# Recognition of a WGR domain protein by a nanobody

The target is a WGR domain-containing protein from Pseudomonadota, and the sequence may represent just one domain of it.

Target: MLLWRWESEYRWYEAEILCDLFGDWLIVRRWGGLYSGRHGEKTEVVPDLLSGVAVLFAIDRERKTRKPPYKRL

Starting nanobody: QVQLQESGGGLVQAGGSLRLSCAASGYTGTFIVMGWYRQAPGKEREFVAAIYESGTTNYADSVKGRFTISRDNAKNTVYLQMNSLKPEDTAVYYCAAVALIGGRLYDYWGQGTQVTVSS

The predicted pose of the binder on its target:
Amino acid sequence: MLLWRWESEYRWYEAEILCDLFGDWLIVRRWGGLYSGRHGEKTEVVPDLLSGVAVLFAIDRERKTRKPPYKRL
Amino acid sequence: QVQLQESGGGLVQAGGSLRLSCAASGYTGTFIVMGWYRQAPGKEREFVAAIYESGTTNYADSVKGRFTISRDNAKNTVYLQMNSLKPEDTAVYYCAAVALIGGRLYDYWGQGTQVTVSS
């Protein structure tokens, strides 16, 4: 599935698009500190694959505007 | 080791009600979604209803307004309240659940419970 990862100096962020057995599209988001264990996770339903991709681009824009900024790997 | 077990099926007259339950064992996490499929003889398995950990629900058009799905996350159990039953609802009802483990989706299915709606 489509998985994007961002990292800043001390933190990471991931977002992934998945399709479940009920036919729904999901965005799974995870985040944490690079030098500690995993901290957060959230799952949301999106209407379709294209909506999920749009969310990935929105996350990318948001991550790149943080201070310090994330960069996509 | 994860097992889903349905209960509450049976024979009921048209217009009647049944409540199905599905309990999971062998999993200590929370399923991201639990739900129901059904299959009538000679037909393809069809979606009935699903409920997400968030509480978001989805229903097949054929059951909207008559069926209500709910879940108890502490017990890893999903319920299907079926009201105003019709002969067309006759089917084997299968519980299904999805876990997200290590970034992967894992699908689990129950053995099925028979629901028969008589005229």

The site is a patch of β-strands with a short loop bearing L21 and F22. These hydrophobic target residues are flanked by the acidic D20 and D24, while L18, L26, V28, R30, E41, K42, T43 and V45 extend the surface along the strands. The starting nanobody surrounds the loop with residues from its framework and its complementarity-determining regions (CDRs).

Every structure and outcome here comes from computation, with no laboratory measurement behind it. Numbering is sequential along each chain and follows no antibody scheme. Each mutant is made from the best design so far, and its changes are carried forward only if the modelled interface improves.

## 1. M34W

M34, in the nanobody's CDR1, only grazes target F22. Replacing it with tryptophan is predicted to destabilize the complex, and the mutant has no reliable binding pose. This position usually points into the nanobody core, so a bulky indole may disturb the scaffold beneath the binding surface.

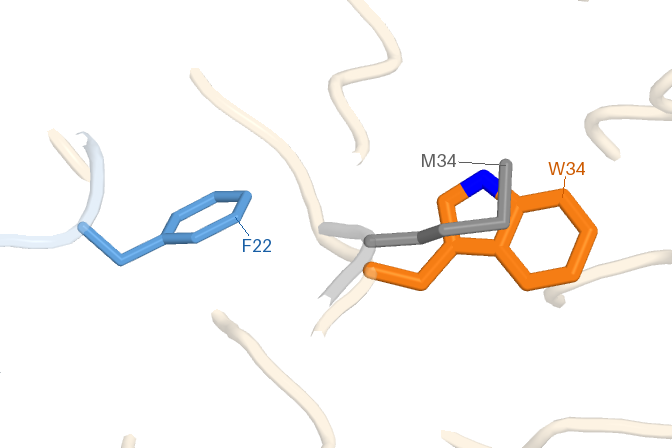
M34W beside target F22, with the old side chain gray, the new one orange and the target blue. Here and below, any dashes link polar atoms that lie close in one sampled model; the description keeps to bonds found in a majority of the models.

## 2. V33Y and L105I

V33 in CDR1 rests against target F22, and L105 in CDR3 against target L18 and D20. With tyrosine and isoleucine in their places, the modelled interface deteriorates sharply, leaving no well-defined pose. Tyrosine might crowd the loop, or the β-branched isoleucine might fit the strand poorly, but the two effects cannot be separated.

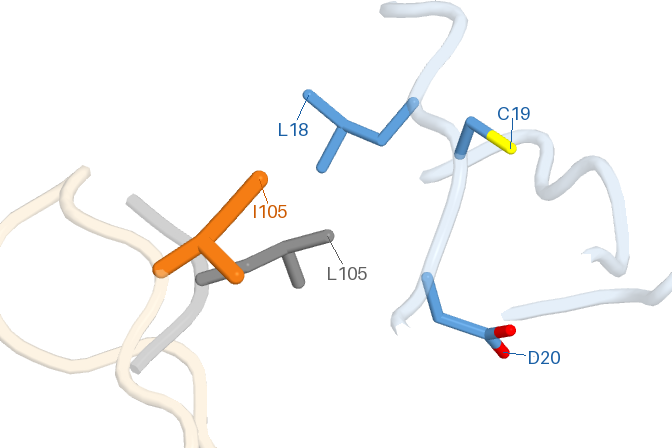
L105I near target L18, C19 and D20, with the mutant laid onto the earlier pose.

## 3. L105Y

Here the nanobody leucine lying against target L18 and D20 becomes tyrosine. The change is predicted to destabilize the complex. The mutant cannot be placed with confidence, so a poor fit of the larger, more polar ring is only a conjecture.

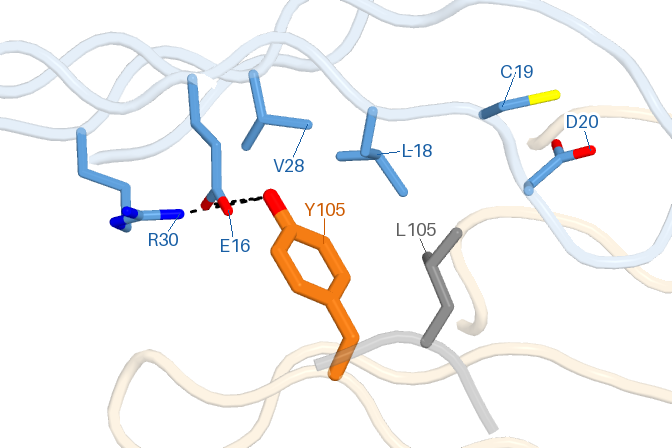
L105Y among target E16, L18, C19, D20, V28 and R30.

## 4. D107W

Tryptophan replaces D107, a CDR3 residue that leans on target L21. The modelled interface deteriorates severely, and no dependable pose emerges. A hydrophobic ring might seem a natural partner for leucine, but there may be too little room for one beside the loop.

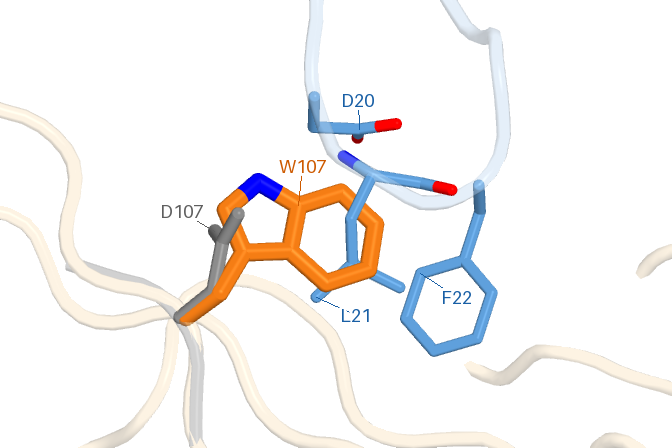
D107W superimposed on the earlier pose, beside target D20, L21 and F22.

## 5. I32L and M34F

Both changes fall in CDR1, where I32 brushes target L26 and M34 brushes target F22. Together they are predicted to destabilize the complex greatly, and the binding geometry becomes uncertain. An aromatic residue at 34 may again strain the nanobody core, although I32L could share the responsibility.

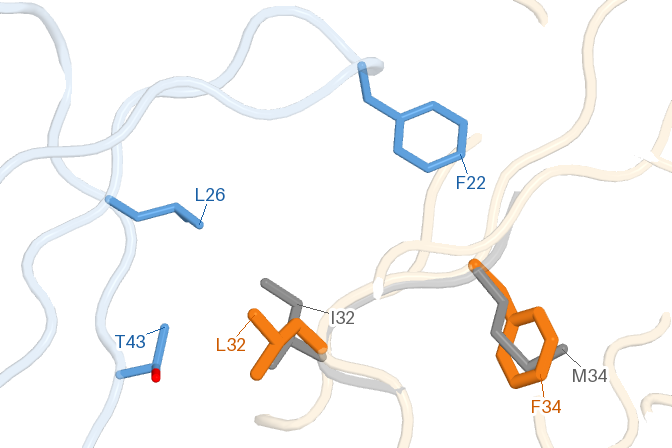
I32L and M34F laid onto the earlier pose, with target F22, L26 and T43.

## 6. N58R

N58 in CDR2 scarcely reaches target D24. When it becomes arginine, the modelled interface improves, making this mutant the best design so far.

R58 lies against target D24, forms a salt bridge with it and hydrogen bonds to the backbone of target F22. Elsewhere, nanobody V98 loses its contact with F22. The longer, positively charged side chain probably spans a gap that asparagine could not, adding a polar anchor beside the hydrophobic loop.

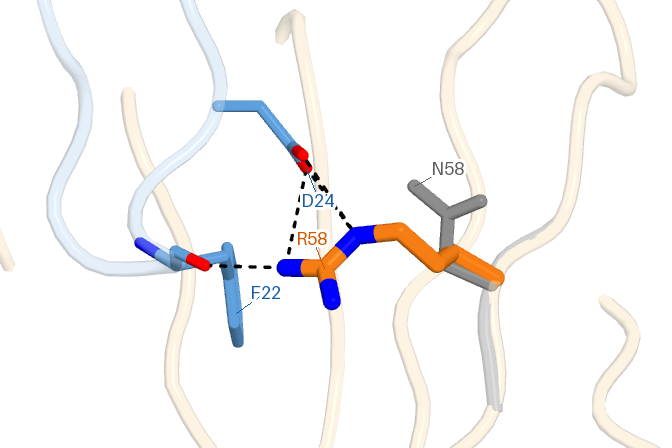
N58R with target F22 and D24.

## 7. G102E

G102 in CDR3 has no persistent contact with the target. Glutamate here leaves the predicted stability essentially unchanged and is not retained. It finds no steady partner either, and presumably faces solvent.

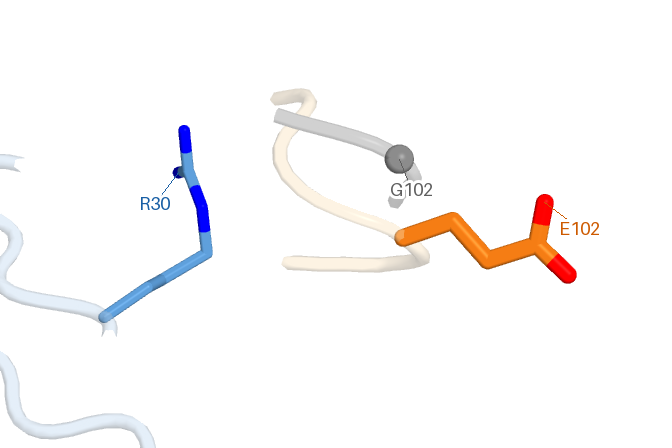
G102E and target R30.

## 8. A50V and G102E

A50 in CDR2, which touches target F22, grows to valine, while the unengaged nanobody G102 again becomes glutamate. The modelled interface is about as good as before, and neither change is kept. V50 still meets F22 and E102 remains free, but nanobody R58 no longer nestles against target D24. The pocket seems to tolerate a slightly larger side chain without profiting from it.

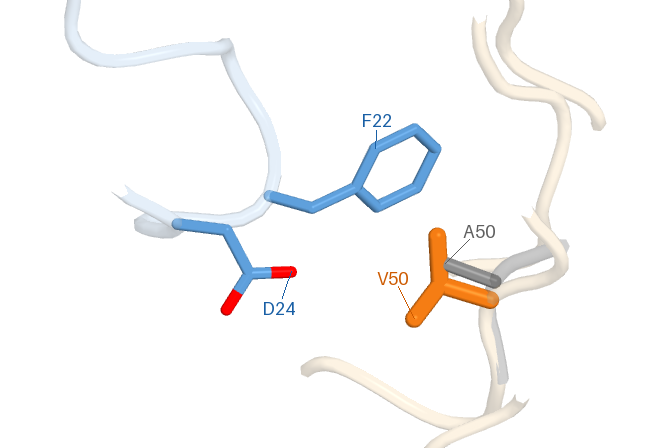
A50V beside target F22 and D24.

## 9. L105Y

Tyrosine again replaces the CDR3 leucine that meets target L18 and D20, now in the presence of N58R. The modelled interface deteriorates. Y105 keeps the contact with L18 but loses D20, while nanobody I32 gains target T43. The flat ring apparently follows this strand less well than leucine does.

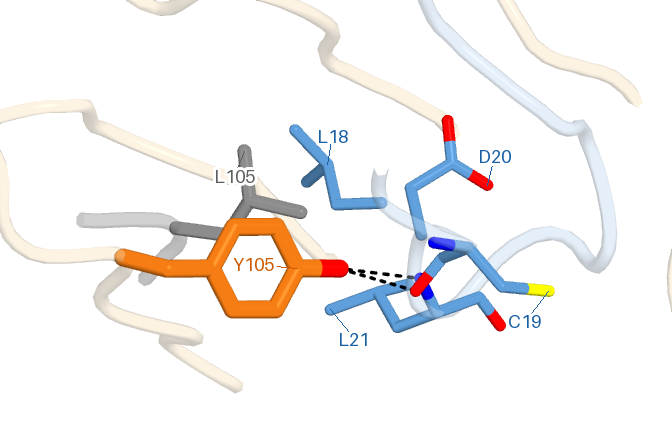
L105Y alongside target L18, C19, D20 and L21.

## 10. L100D and D107R

In CDR3, L100 lies on target V28 and D107 on target L21. Changing them to aspartate and arginine is predicted to destabilize the complex strongly, and no trustworthy pose remains. Either change could be costly, since one puts a charge against a hydrophobic side chain and the other brings extra length and a reversed charge to the loop.

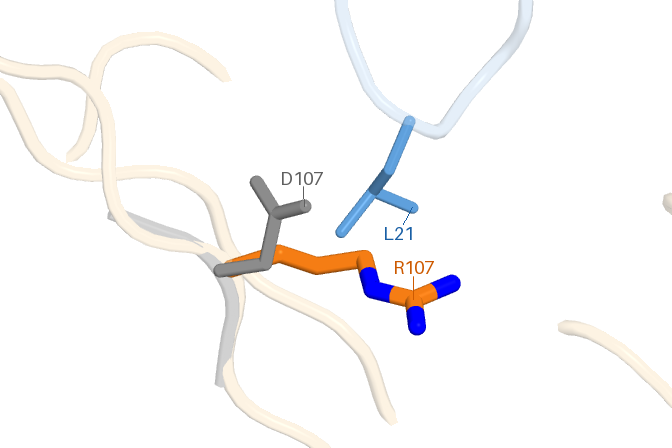
D107R near target L21, with the mutant placed in the earlier pose.

## 11. A50V and Y52F

Valine replaces nanobody A50, next to target F22, and phenylalanine replaces its CDR2 neighbour Y52. That tyrosine hydrogen bonds to target D20 and D24 and lies against D24, L26 and V45. The modelled interface deteriorates drastically, and the pose is no longer well defined.

Because A50V is tolerated in mutant 8, suspicion falls on Y52F. Removing the hydroxyl would leave the target's aspartates facing a ring that cannot donate a hydrogen bond.

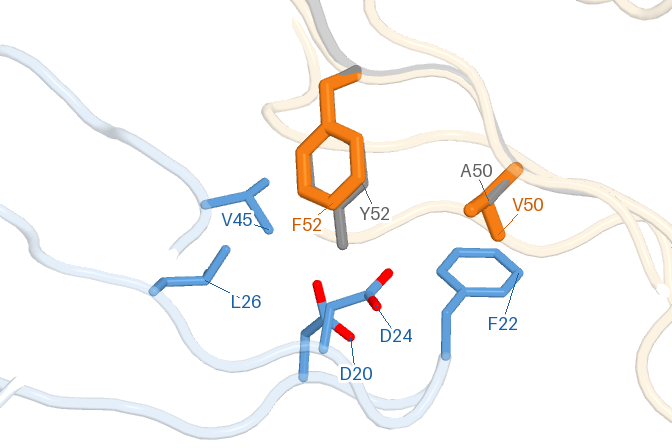
Y52F and A50V laid onto the earlier pose, with target D20, F22, D24, L26 and V45.

## 12. L105F

Nanobody L105, in contact with target L18 and D20, becomes phenylalanine. The predicted effect is to destabilize the complex. F105 reaches target L18, L26 and V28 but gives up D20, and nanobody I32 picks up target T43. Since both aromatic replacements fare poorly, the ring's shape is a likelier problem than tyrosine's hydroxyl.

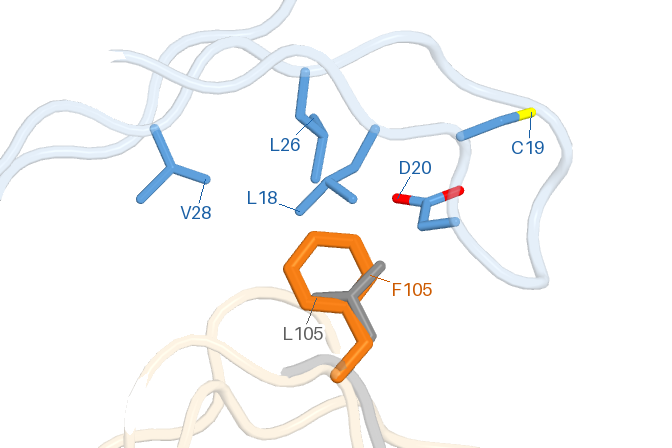
L105F with target L18, C19, D20, L26 and V28.

## 13. D107E

This change adds a methylene group to the CDR3 aspartate beside target L21, preserving its charge. The modelled interface deteriorates, even though E107 still touches L21 and gains a hydrogen bond to its backbone. The contacts do not explain the loss, though every replacement tried here is larger than aspartate, which suggests limited space.

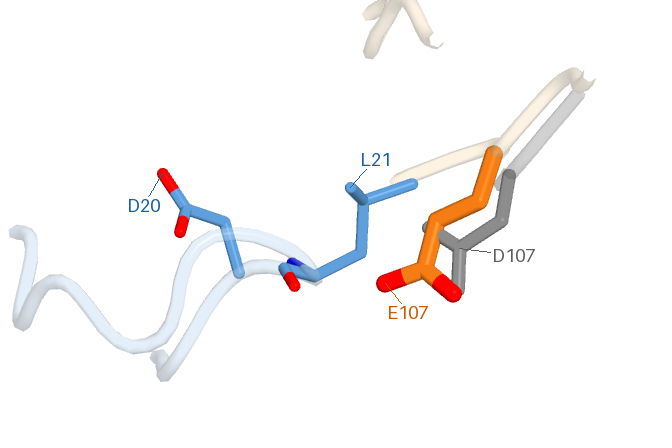
D107E next to target D20 and L21.

## 14. V33G

Glycine removes the side chain of V33, the CDR1 residue resting against target F22. The change is predicted to stabilize the complex and joins N58R in the best design so far.

G33 only skims F22, while nanobody I32 gains contact with target T43 and nanobody V98 loses target L21. The T43 contact also appears in the unfavorable mutants 9 and 12, so it is an incomplete explanation. Extra room or backbone freedom may let CDR1 settle more comfortably.

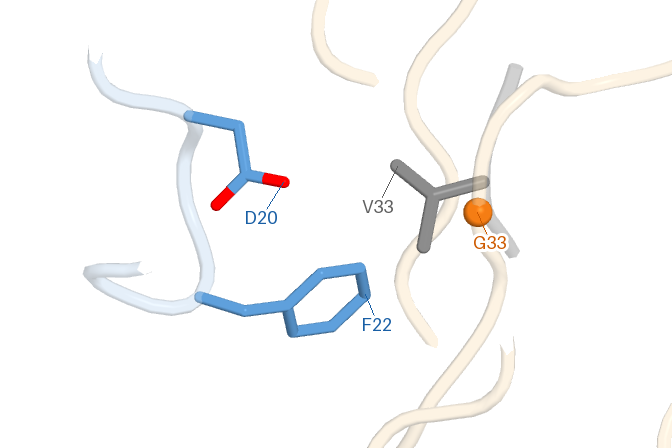
V33G with target D20 and F22.

## 15. G102R

Nanobody G102, still without a steady target partner, becomes arginine. The modelled interface neither improves nor deteriorates appreciably, so glycine stays. R102 makes no lasting contact, and the indifference to either charge suggests an exposed side chain.

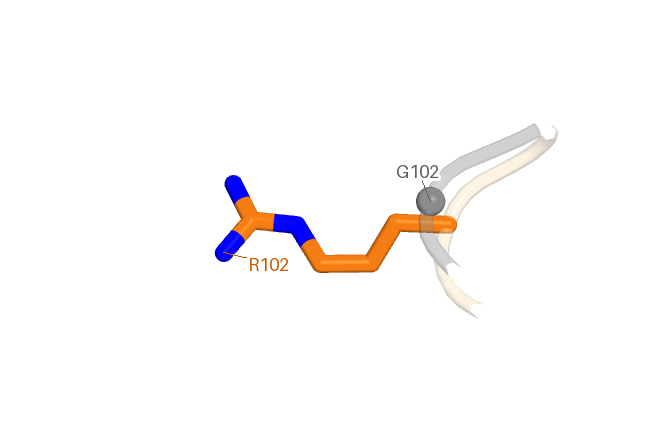
G102R, with no target residue close enough to be drawn.

## 16. R58Y and A96Y

Tyrosines replace nanobody R58, which engages target D24 and the F22 backbone, and A96 in CDR3, which sits against target L21 and F22. The pair is predicted to destabilize the complex severely.

The nanobody adopts a different pose, with Y58 on target L50 and Y96 on target V53. Loss of the salt bridge, crowding of the loop pocket, or both may displace it.

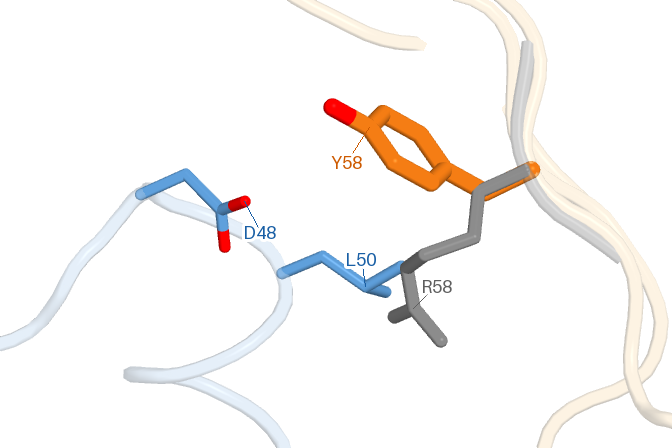
R58Y near target D48 and L50, with the old binder laid onto the new pose.

## 17. L100Y

L100 in CDR3, which touches target V28, is exchanged for tyrosine. Predicted stability stays about level, and leucine is retained. Y100 hydrogen bonds to target E16 and contacts target L18, V28 and E41. The wider footprint brings no net gain, perhaps because stripping water from polar groups offsets it.

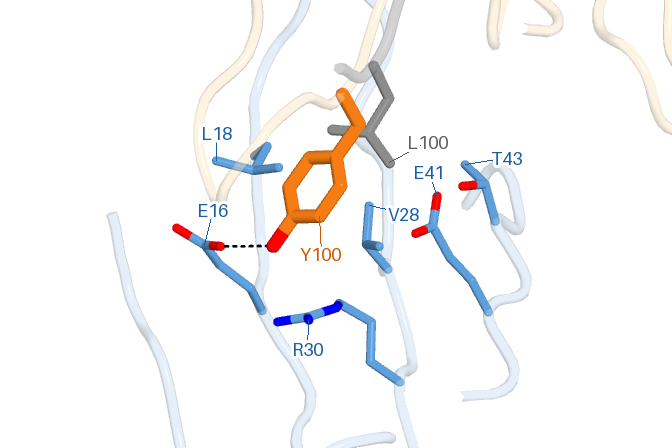
L100Y among target E16, L18, V28, R30, E41 and T43.

## 18. I32Y and G102R

I32 in CDR1, now resting on target T43, becomes tyrosine, and the unengaged nanobody G102 becomes arginine. The modelled interface deteriorates.

Y32 touches target L26 and T43, while R102 just brushes target R30. Nanobody V98 regains target L21 and F22, and nanobody Y52 trades target V45 for F22. As G102R alone is neutral, the tyrosine is the likelier cause, perhaps by shifting its neighbours in this setting.

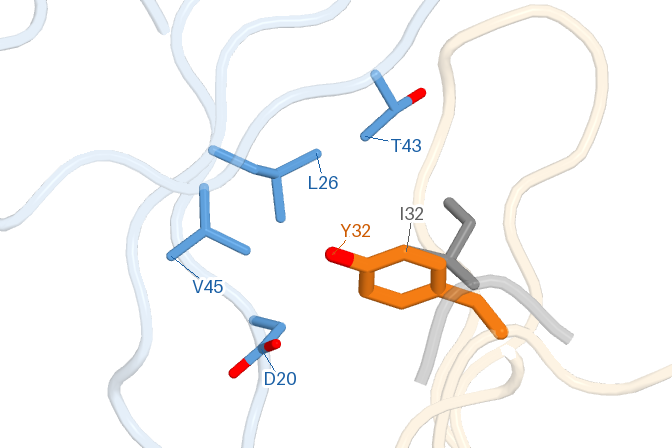
I32Y with target D20, L26, T43 and V45.

## 19. I32Y and V98G

Nanobody I32, against target T43, again becomes tyrosine, while glycine replaces V98, a CDR3 residue now lying against target D20. This combination is predicted to stabilize the complex, and both changes are kept.

Y32 spans target D20, L26 and T43, and G98 makes only glancing contact with target L21. Nanobody Y52, T56 and L100 gain target F22, V45 and K42, respectively, while nanobody A96 loses target L21 and nanobody L105 loses target D20. The contrast with mutant 18 suggests that removing the valine makes room for the tyrosine, although neither change is tested alone.

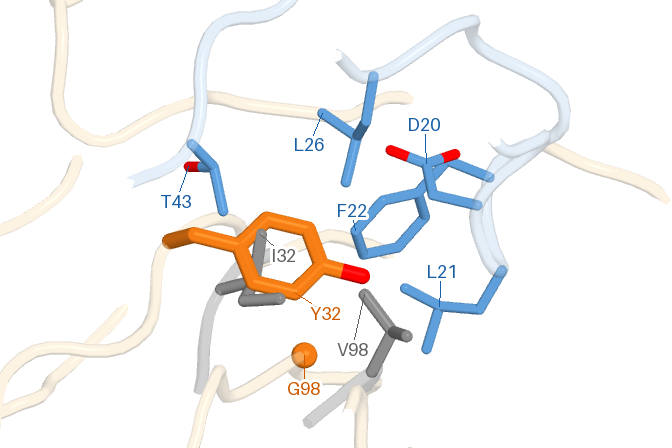
I32Y and V98G with target D20, L21, F22, L26 and T43.

## The final design and what the target asks of a binder

The best design overall carries I32Y, V33G, N58R and V98G. Its modelled interface is greatly improved over the starting one and is predicted with confidence.

Final nanobody: QVQLQESGGGLVQAGGSLRLSCAASGYTGTFYGMGWYRQAPGKEREFVAAIYESGTTRYADSVKGRFTISRDNAKNTVYLQMNSLKPEDTAVYYCAAGALIGGRLYDYWGQGTQVTVSS

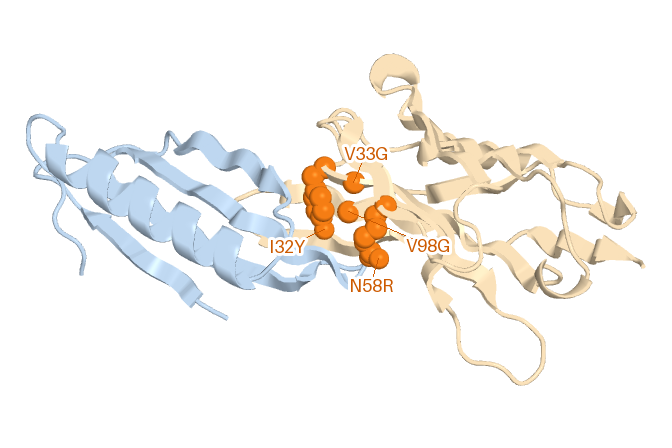
The final complex, with the target pale blue, the binder pale orange and the side chains that differ from the start as orange spheres.

The predictions favor a binder that cups the target's L21–F22 loop without crowding it. Nanobody Y37, F47, A50 and A96 enclose F22 with aromatic and small side chains, and Y37 also hydrogen bonds to the L21 backbone. The target's flanking aspartates call for polar partners: tyrosine at 52 for D20 and D24, and arginine at 58 for D24.

Along the target's strands, the models prefer leucine at binder position 105 and accept leucine or tyrosine at 100. They favor glycine at 33, and tyrosine at 32 when glycine occupies 98. Charged side chains at 102 bring no predicted benefit, and in the final design it is the backbone of G102 and G103 that hydrogen bonds to target E41, with G103 also reaching target R30.

The predictions discourage aromatic residues at binder positions 34 and 105, and side chains larger than aspartate at 107. Less certainly, because the evidence comes from paired changes, they also argue against removing the hydroxyl at 52, placing an acid at 100, or filling 33 or 96 with a large ring.